Student: The target is immunity protein Imm1, from bacteria: MDRYQEIWVEGPNDQSLCALINGEVGWLMYLRHKGDTGFSSRNPDYVGAADAEIDYMLNNGQQDWYPASWALPLTLVNQALDYFRSTGTVPPFITWHDDSGD

The starting nanobody is: QVQLQESGGGLVQAGGSLRLSCAASGNAPPIKTMGWYRQAPGKEREFVAAISISGNTRYADSVKGRFTISRDNAKNTVYLQMNSLKPEDTAVYYCASFITRYWGQGTQVTVSS

In silico complex, binder last:
């Protein structure tokens, strides 16, 4: 029922952290400001199939999917959300990819 | 700021073709899943097609074999090639990406018999 979640946390200086959750995993996106191409999470401990993907459902009805190697355990996703809620700064324990150059 | 703009809609006879474009403005192109959705009058918005960052595609059953989604990273543009159009394809077509977070104005496609 709550398999899919989309969570946004807004920071005090227009930054935001988004989590897309599918069950026991999630994908994180850090935005420095509205319209930023941003930074997205990677899982350096991923050991599954290289071409596996995980789908997500956004609140507005969009369906997204991204490599499974980009998804993190839900516990780490929650830790990142909590960190950003308390500090307003990018969680340092997440491996981030700078999406602006892609 | 990244913004998406749909274009390429129009009036076409059944059996005809149209090519829709979704152009990203601003900085580097969105590297997220890009999708096309459509909404006919009195109906809910429905998924049409999407392309992932790796180039994998998904299609609604109603358009498989007739529509093709593609992207041109050099032009920051995603295309929807619509062939063998039917009156049932009449709708406003929207493109979307994670970053936009809400729907734009879309582009009208009208297929006459």
């Amino acid at each position: 029922m709550d398999r899919y979640q989309e969570i946004w946390v807004e920071g005090p200086n227009d930054q935001s952290l988004c989590a897309l959750i599918n069950g026991e995993v999630g994908w994180l996106m850090y935005l420095r400001h509205k319209g930023d191409t941003g930074f997205s999470s990677r899982n350096p401990d991923y050991v599954g199939a290289a071409d596996a993907e995980i789908d997500y459902m956004l609140n507005n009805g969009q369906q997204d999917w991204y490599p499974a190697s980009w998804a993190l355990p839900l516990t780490l996703v929650n830790q990142a959300l909590d960190y950003f809620r308390s500090t307003g700064t990018v969680p340092p324990f997440i491996t981030w990819h700078d999406d602006s150059g892609d | 700021q990244v913004q998406l703009q749909e274009s390429g809609g129009g009036l076409v006879q059944a059996g005809g073709s149209l090519r829709l474009s979704c152009a990203a403005s601003g900085n580097a192109p969105p590297i997220k899943t890009m999708g096309w959705y459509r909404q006919a009058p009195g109906k809910e918005r429905e998924f049409v097609a999407a392309i992932s960052i790796s180039g994998n595609t998904r299609y609604a059953d109603s358009v498989k074999g007739r529509f093709t989604i593609s992207r041109d990273n050099a032009k920051n543009t995603v295309y929807l090639q619509m062939n063998s159009l039917k009156p049932e394809d009449t709708a406003v077509y929207y493109c979307a990406s994670f970053i936009t977070r809400y729907w734009g104005q879309g582009t009208q496609v009208t297929v006459s018999s």

Tutor: All structures and binding outcomes here are computational predictions, not measurements.

Student: Is S52Q+R58Y+R101P, numbering the binder sequentially, predicted to be neutral? Ser52 and Arg58 in CDR2 touch target Trp65, while Arg101 in CDR3 rests on target Trp8 and pairs with target Glu10.

Tutor: No, it is predicted to be very detrimental, so the starting design remains the incumbent. No reliable pose emerges. Proline removes a positive charge and may distort CDR3, but any of the mutations could be responsible.

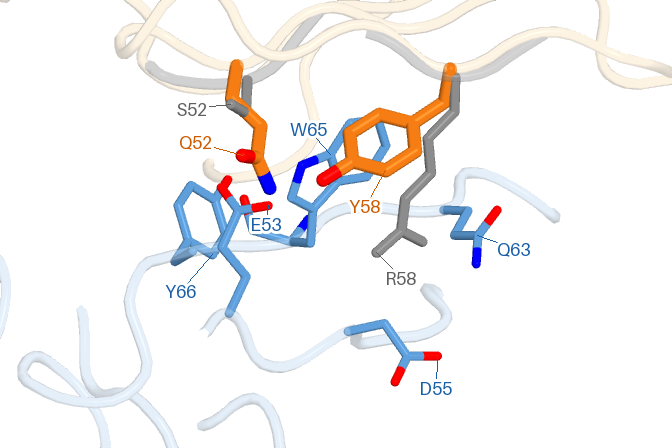
R58Y and S52Q are overlaid on the earlier pose near target Glu53 and Trp65, with old side chains gray, new ones orange and target residues blue. Throughout, dashed lines are the polar contacts of just the one model drawn; the text counts only contacts that most of the models share.

Student: Should S54F+I99Y be considered a downgrade? Binder Ser54 hydrogen-bonds to target Glu53, and binder Ile99 touches target Thr37.

Tutor: No, a predicted upgrade, and it becomes the incumbent. Phe54 lies against target Asp51, Glu53 and Pro67, while Tyr99 keeps the Thr37 contact and adds a hydrogen bond to its backbone. Either the broader packing or the new bond could explain the gain.

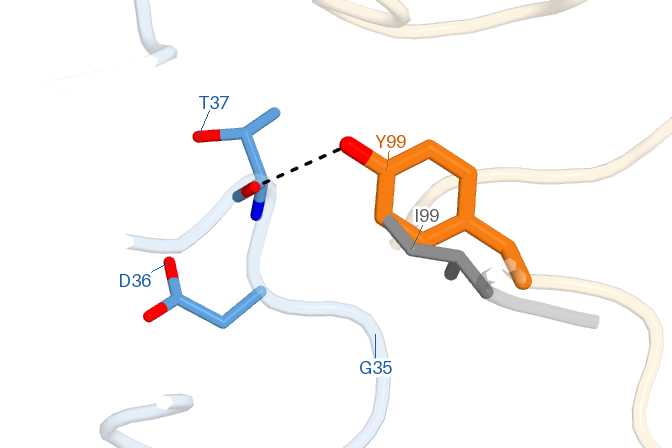
I99Y is shown beside target Gly35, Asp36 and Thr37.

Student: Is F98L+T100L going to bind worse? In CDR3, Phe98 nestles against target Trp8, Cys18, Leu20, Trp27 and Met29, and the Thr100 backbone bonds to target Asn60.

Tutor: Yes, much worse in the model. Leu98 reaches target Leu58 but loses Trp8 and Cys18, and Leu100 makes no lasting contact. Leucine probably fills this hydrophobic patch less well than a flat ring, though the lost backbone bond may also matter.

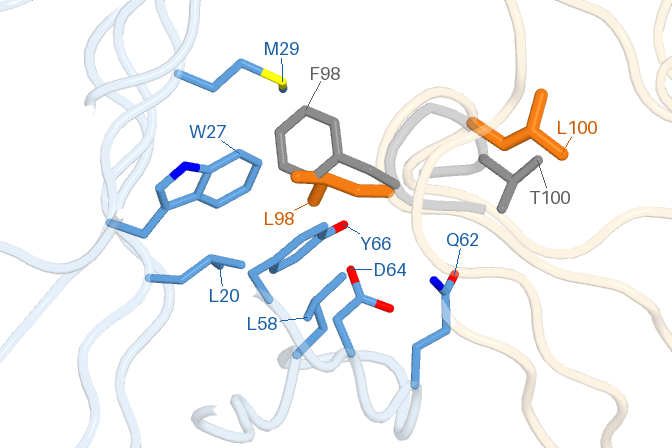
F98L and T100L are shown with target Leu20, Trp27, Met29 and Leu58.

Student: Is I53E+F54I+A96I a poorer binder than the incumbent? Binder Ile53 touches target Pro67 and Trp70, Phe54 covers target Asp51, Glu53 and Pro67, and Ala96 meets target Gln62.

Tutor: Yes, it is predicted to be poorer. Ile96 still meets Gln62, but both CDR2 replacements lose Pro67. The binder's new Glu53 also sits near target Asp102, so repulsion between like charges plausibly contributes.

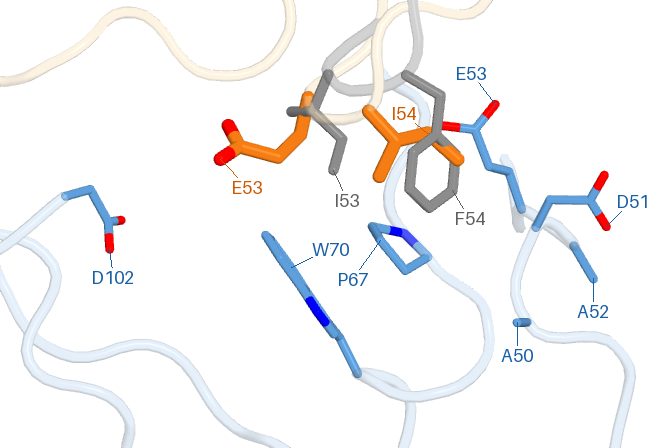
F54I and I53E are shown with target Asp51, Glu53, Pro67, Trp70 and Asp102.

Student: Briefly, F54Y+S97P+F98R and binding? Binder Phe54 lies by target Pro67, the Ser97 backbone bonds to target Gln62, and Phe98 fills the hydrophobic patch.

Tutor: It severely impairs predicted binding, leaving no trustworthy pose. Arginine would bring a charge into nonpolar surroundings, and proline restricts the backbone and cannot donate a hydrogen bond. Both are plausible causes, though neither is isolated.

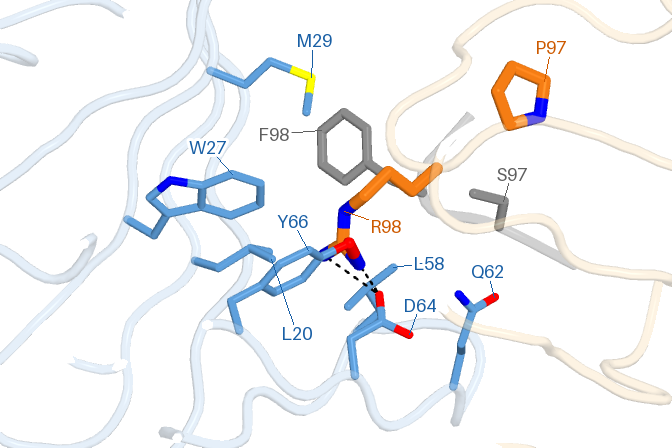
F98R and S97P are shown with target Leu20, Trp27, Met29 and Gln62.

Student: Does A28T+R58I+A96N make the binder stick better? Ala28 in CDR1 grazes target Thr37, Arg58 leans on target Trp65, and Ala96 meets target Gln62.

Tutor: No, predicted binding is far worse, and the model cannot place the binder with confidence. Losing a long, positive side chain beside an aromatic ring may hurt, but there are no new contacts to confirm that.

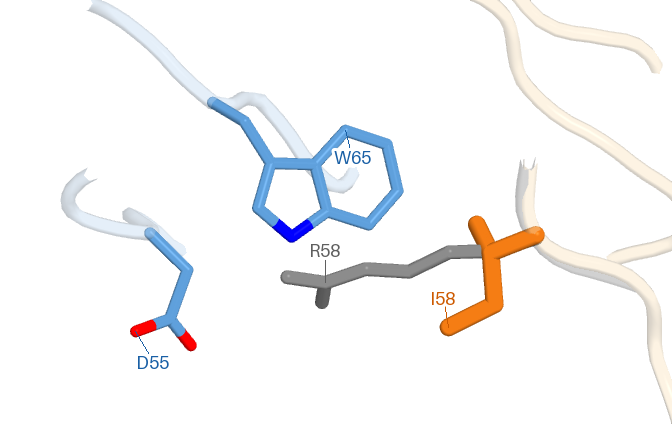
R58I is overlaid on the earlier pose near target Asp55 and Trp65.

Student: Is I31T+F54N+R58K a neutral change? Binder Ile31 touches target Trp70, Asp99 and Asp102, Phe54 covers target Asp51, Glu53 and Pro67, and Arg58 leans on target Trp65.

Tutor: No, it is predicted to be strongly beneficial, and it is the new incumbent. Thr31 hydrogen-bonds to target Asp102, and Lys58 keeps Trp65 while forming a salt bridge with target Glu53. Asn54 only brushes its neighbours, so a ring is not required there. Better pairing with the target's acidic groups probably helps, though the mutations share the credit.

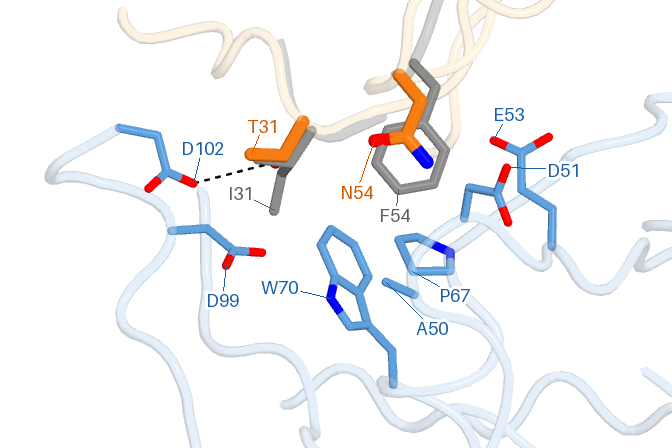
I31T and F54N are shown with target Asp51, Glu53, Pro67 and Asp102.

Student: Should we count T33Y+R101I as a downgrade? Binder Thr33 touches target Asp64 and bonds to the backbone of target Trp65, while Arg101 rests on target Trp8.

Tutor: Yes, a large predicted downgrade, with no dependable pose. Tyrosine may be too bulky where threonine fits close to the target backbone, and isoleucine lacks arginine's reach and charge.

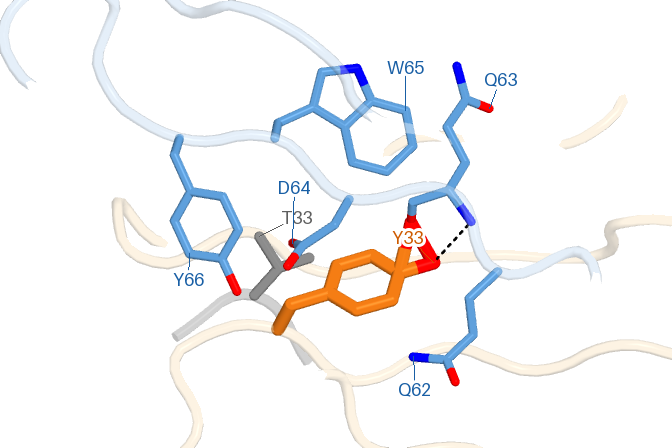
T33Y is shown beside target Asp64, Trp65 and Tyr66.

Student: Will N56D+Y99N+T100G bind worse? Binder Asn56 hydrogen-bonds to target Glu53, Tyr99 to the backbone of target Thr37, and the Thr100 backbone to target Asn60.

Tutor: Yes, far worse by prediction, and the binder's placement is uncertain. Aspartate would face a like charge at target Glu53, asparagine is much shorter than tyrosine, and glycine may loosen CDR3.

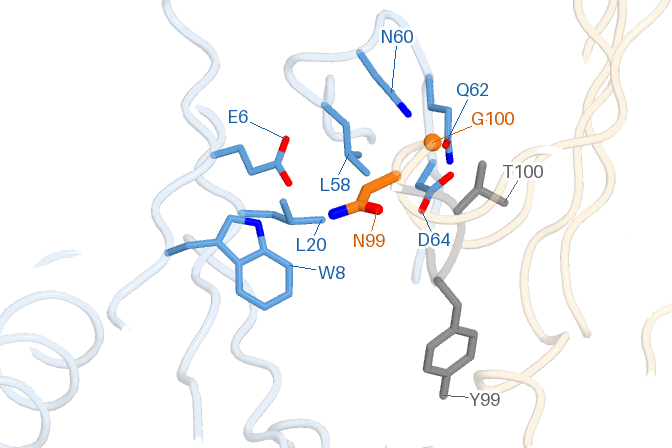
Y99N and T100G are overlaid on the earlier pose near target Trp8, Asn60 and Gln62.

Student: Is T33D+N56G+Y99I a poorer binder? Thr33, Asn56 and Tyr99 hydrogen-bond to target Trp65, Glu53 and Thr37, respectively.

Tutor: Yes, much poorer in the prediction, with no credible pose. Asp33 would put a negative charge beside target Asp64, and the other replacements lack hydrogen-bonding side chains. Ile99 was tolerated in the starting design, so it seems unlikely to explain this alone.

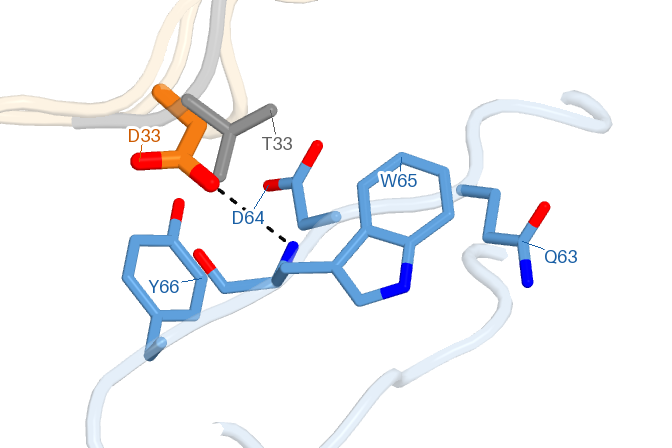
T33D is shown with target Gln63, Asp64 and Trp65.

Student: What about N54S+T100P and binding? Binder Asn54 skims target Asp51, Glu53 and Pro67, and the Thr100 backbone bonds to target Asn60.

Tutor: It greatly impairs predicted binding, and no convincing pose appears. Serine restores the starting residue, so I suspect the proline more, since it could disrupt the backbone bond and reshape the loop.

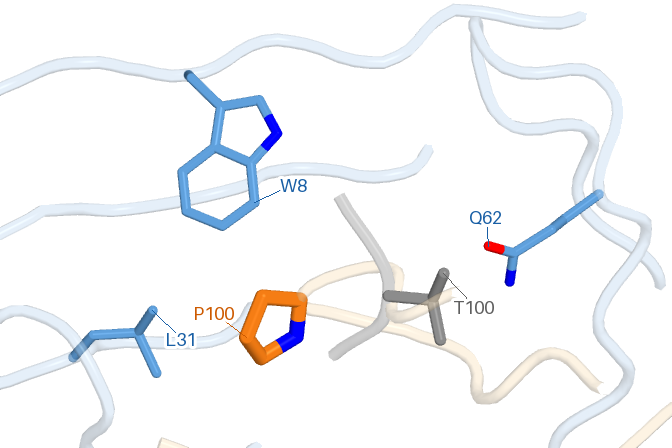
T100P is overlaid on the earlier pose near target Trp8, Leu31 and Gln62.

Student: Does T31I+A50Y+F98I help the binder stick? Thr31 bonds to target Asp102, Ala50 touches target Trp65, and Phe98 occupies the hydrophobic patch.

Tutor: No, modelled binding is much worse. Tyr50 gains target Asp64 and a bond to the Trp65 backbone, but Ile31 has no stable contact and Ile98 misses target Trp8 and Cys18. Binder Lys32 also leaves target Trp27, Met29 and Tyr66. These losses apparently outweigh the additions.

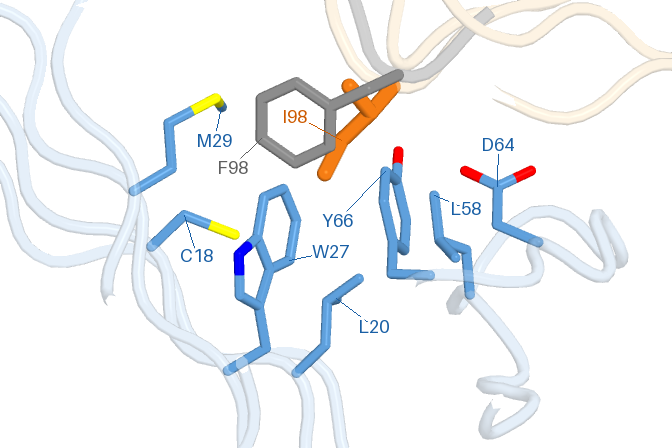
F98I is shown among target Cys18, Leu20, Trp27, Met29 and Leu58.

Student: Is P30T+T31S neutral for binding? Binder Pro30 and Thr31 both touch target Asp102, with Thr31 also hydrogen-bonding to it.

Tutor: Yes, it is predicted to be about neutral, so the incumbent stays. Thr30 makes only a glancing contact, while Ser31 preserves the bond. That suggests the hydroxyl at position 31 matters more than threonine's methyl group.

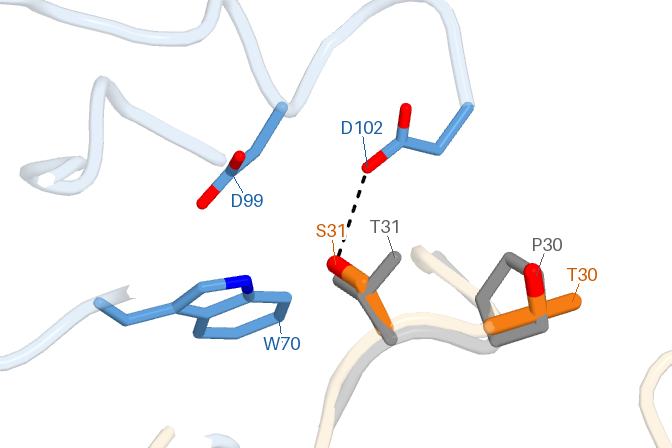
T31S and P30T are shown with target Trp70, Asp99 and Asp102.

Student: Would K32H+N54L+Y99S be a downgrade? Binder Lys32 lies along target Trp27, Met29 and Tyr66 and forms a salt bridge with target Asp99. Asn54 skims the area around target Pro67, and binder Tyr99 bonds to target Thr37.

Tutor: Yes, a predicted downgrade. Leu54 packs against target Asp51, Glu53 and Pro67, but His32 loses the salt bridge and most of its packing, and Ser99 holds no steady contact. Histidine, shorter and mostly uncharged, probably cannot do both of lysine's jobs.

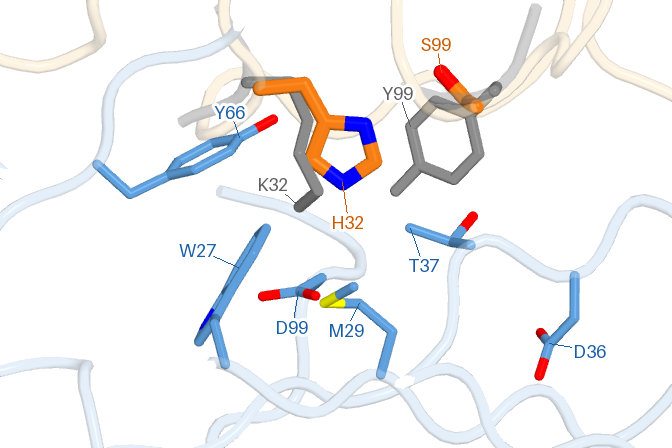
K32H and Y99S are shown with target Trp27, Met29, Thr37, Tyr66 and Asp99.

Student: Is S52I+F98S going to bind worse? Binder Ser52 now hydrogen-bonds to target Glu53, and Phe98 sits in the hydrophobic patch.

Tutor: Yes, it is expected to bind far worse. Ile52 trades its bond for contact with target Trp65, and Ser98 bonds to target Tyr66 but vacates the patch. That polar contact seems poor compensation for a buried ring.

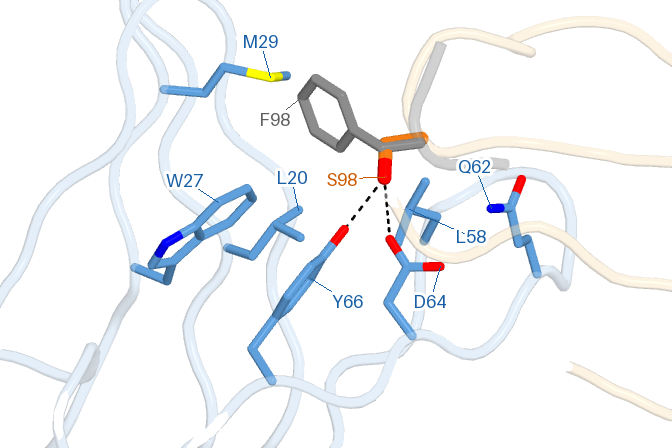
F98S is shown with target Leu20, Trp27, Met29 and Tyr66.

Student: Is F98V+Y99L+R101F a poorer binder? Phe98 fills the patch, Tyr99 bonds to target Thr37, and Arg101 rests on target Trp8.

Tutor: Yes, a far poorer one in the model. The pose shifts, with Val98 leaving the patch and Leu99 taking over target Trp27 and Met29. Phe101 touches target Trp8, Leu31 and Lys34. Binder Tyr37 loses its bond to the backbone of target Gln63, and binder Phe47 leaves target Trp65, suggesting that the rearrangement disturbs the framework contacts too.

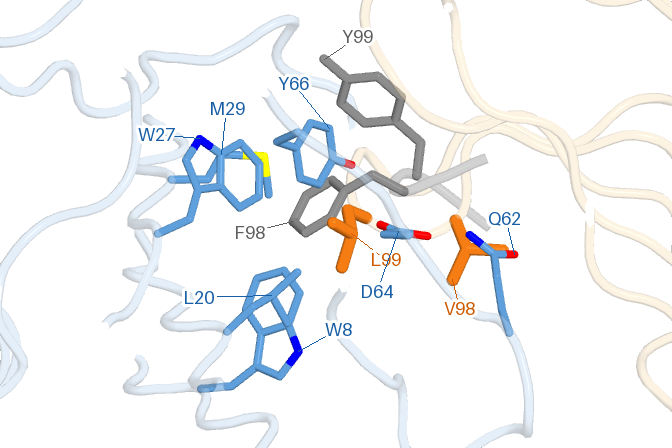
Y99L and F98V are shown with target Trp8, Leu20, Trp27 and Met29.

Student: Which design is best overall?

Tutor: The one carrying I31T+S54N+R58K+I99Y relative to the start, which it far outperforms in predicted binding: QVQLQESGGGLVQAGGSLRLSCAASGNAPPTKTMGWYRQAPGKEREFVAAISINGNTKYADSVKGRFTISRDNAKNTVYLQMNSLKPEDTAVYYCASFYTRYWGQGTQVTVSS

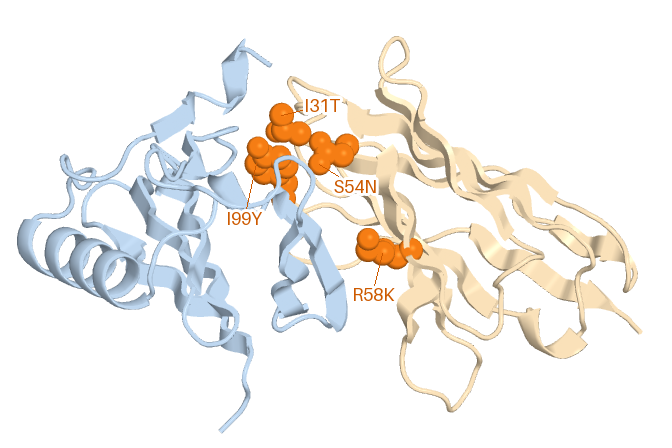
The final complex shows the target in pale blue, the binder in pale orange and the side chains that differ from the start as orange spheres.

Student: What does this target want from a binder?

Tutor: The predictions favor phenylalanine at binder position 98, against target Trp8, Cys18, Leu20, Trp27 and Met29. Every mutant replacing it fares far worse, although each carries other mutations too.

Around that ring, they favor partners for the target's acids: Lys32 for Asp99, a small hydroxyl side chain at 31 for Asp102, and Ser52, Asn56 and Lys58 for Glu53. Binder Thr33, Tyr37, Tyr99 and Trp103 bond to the target backbone, while Ile53 packs against target Pro67 and Trp70, and Arg101 against target Trp8. Position 54 appears more flexible.

The predictions argue against acidic residues at binder positions 33, 53 and 56, bulk at 33, and proline at 97, 100 or 101, though these too are inferences from combined mutations.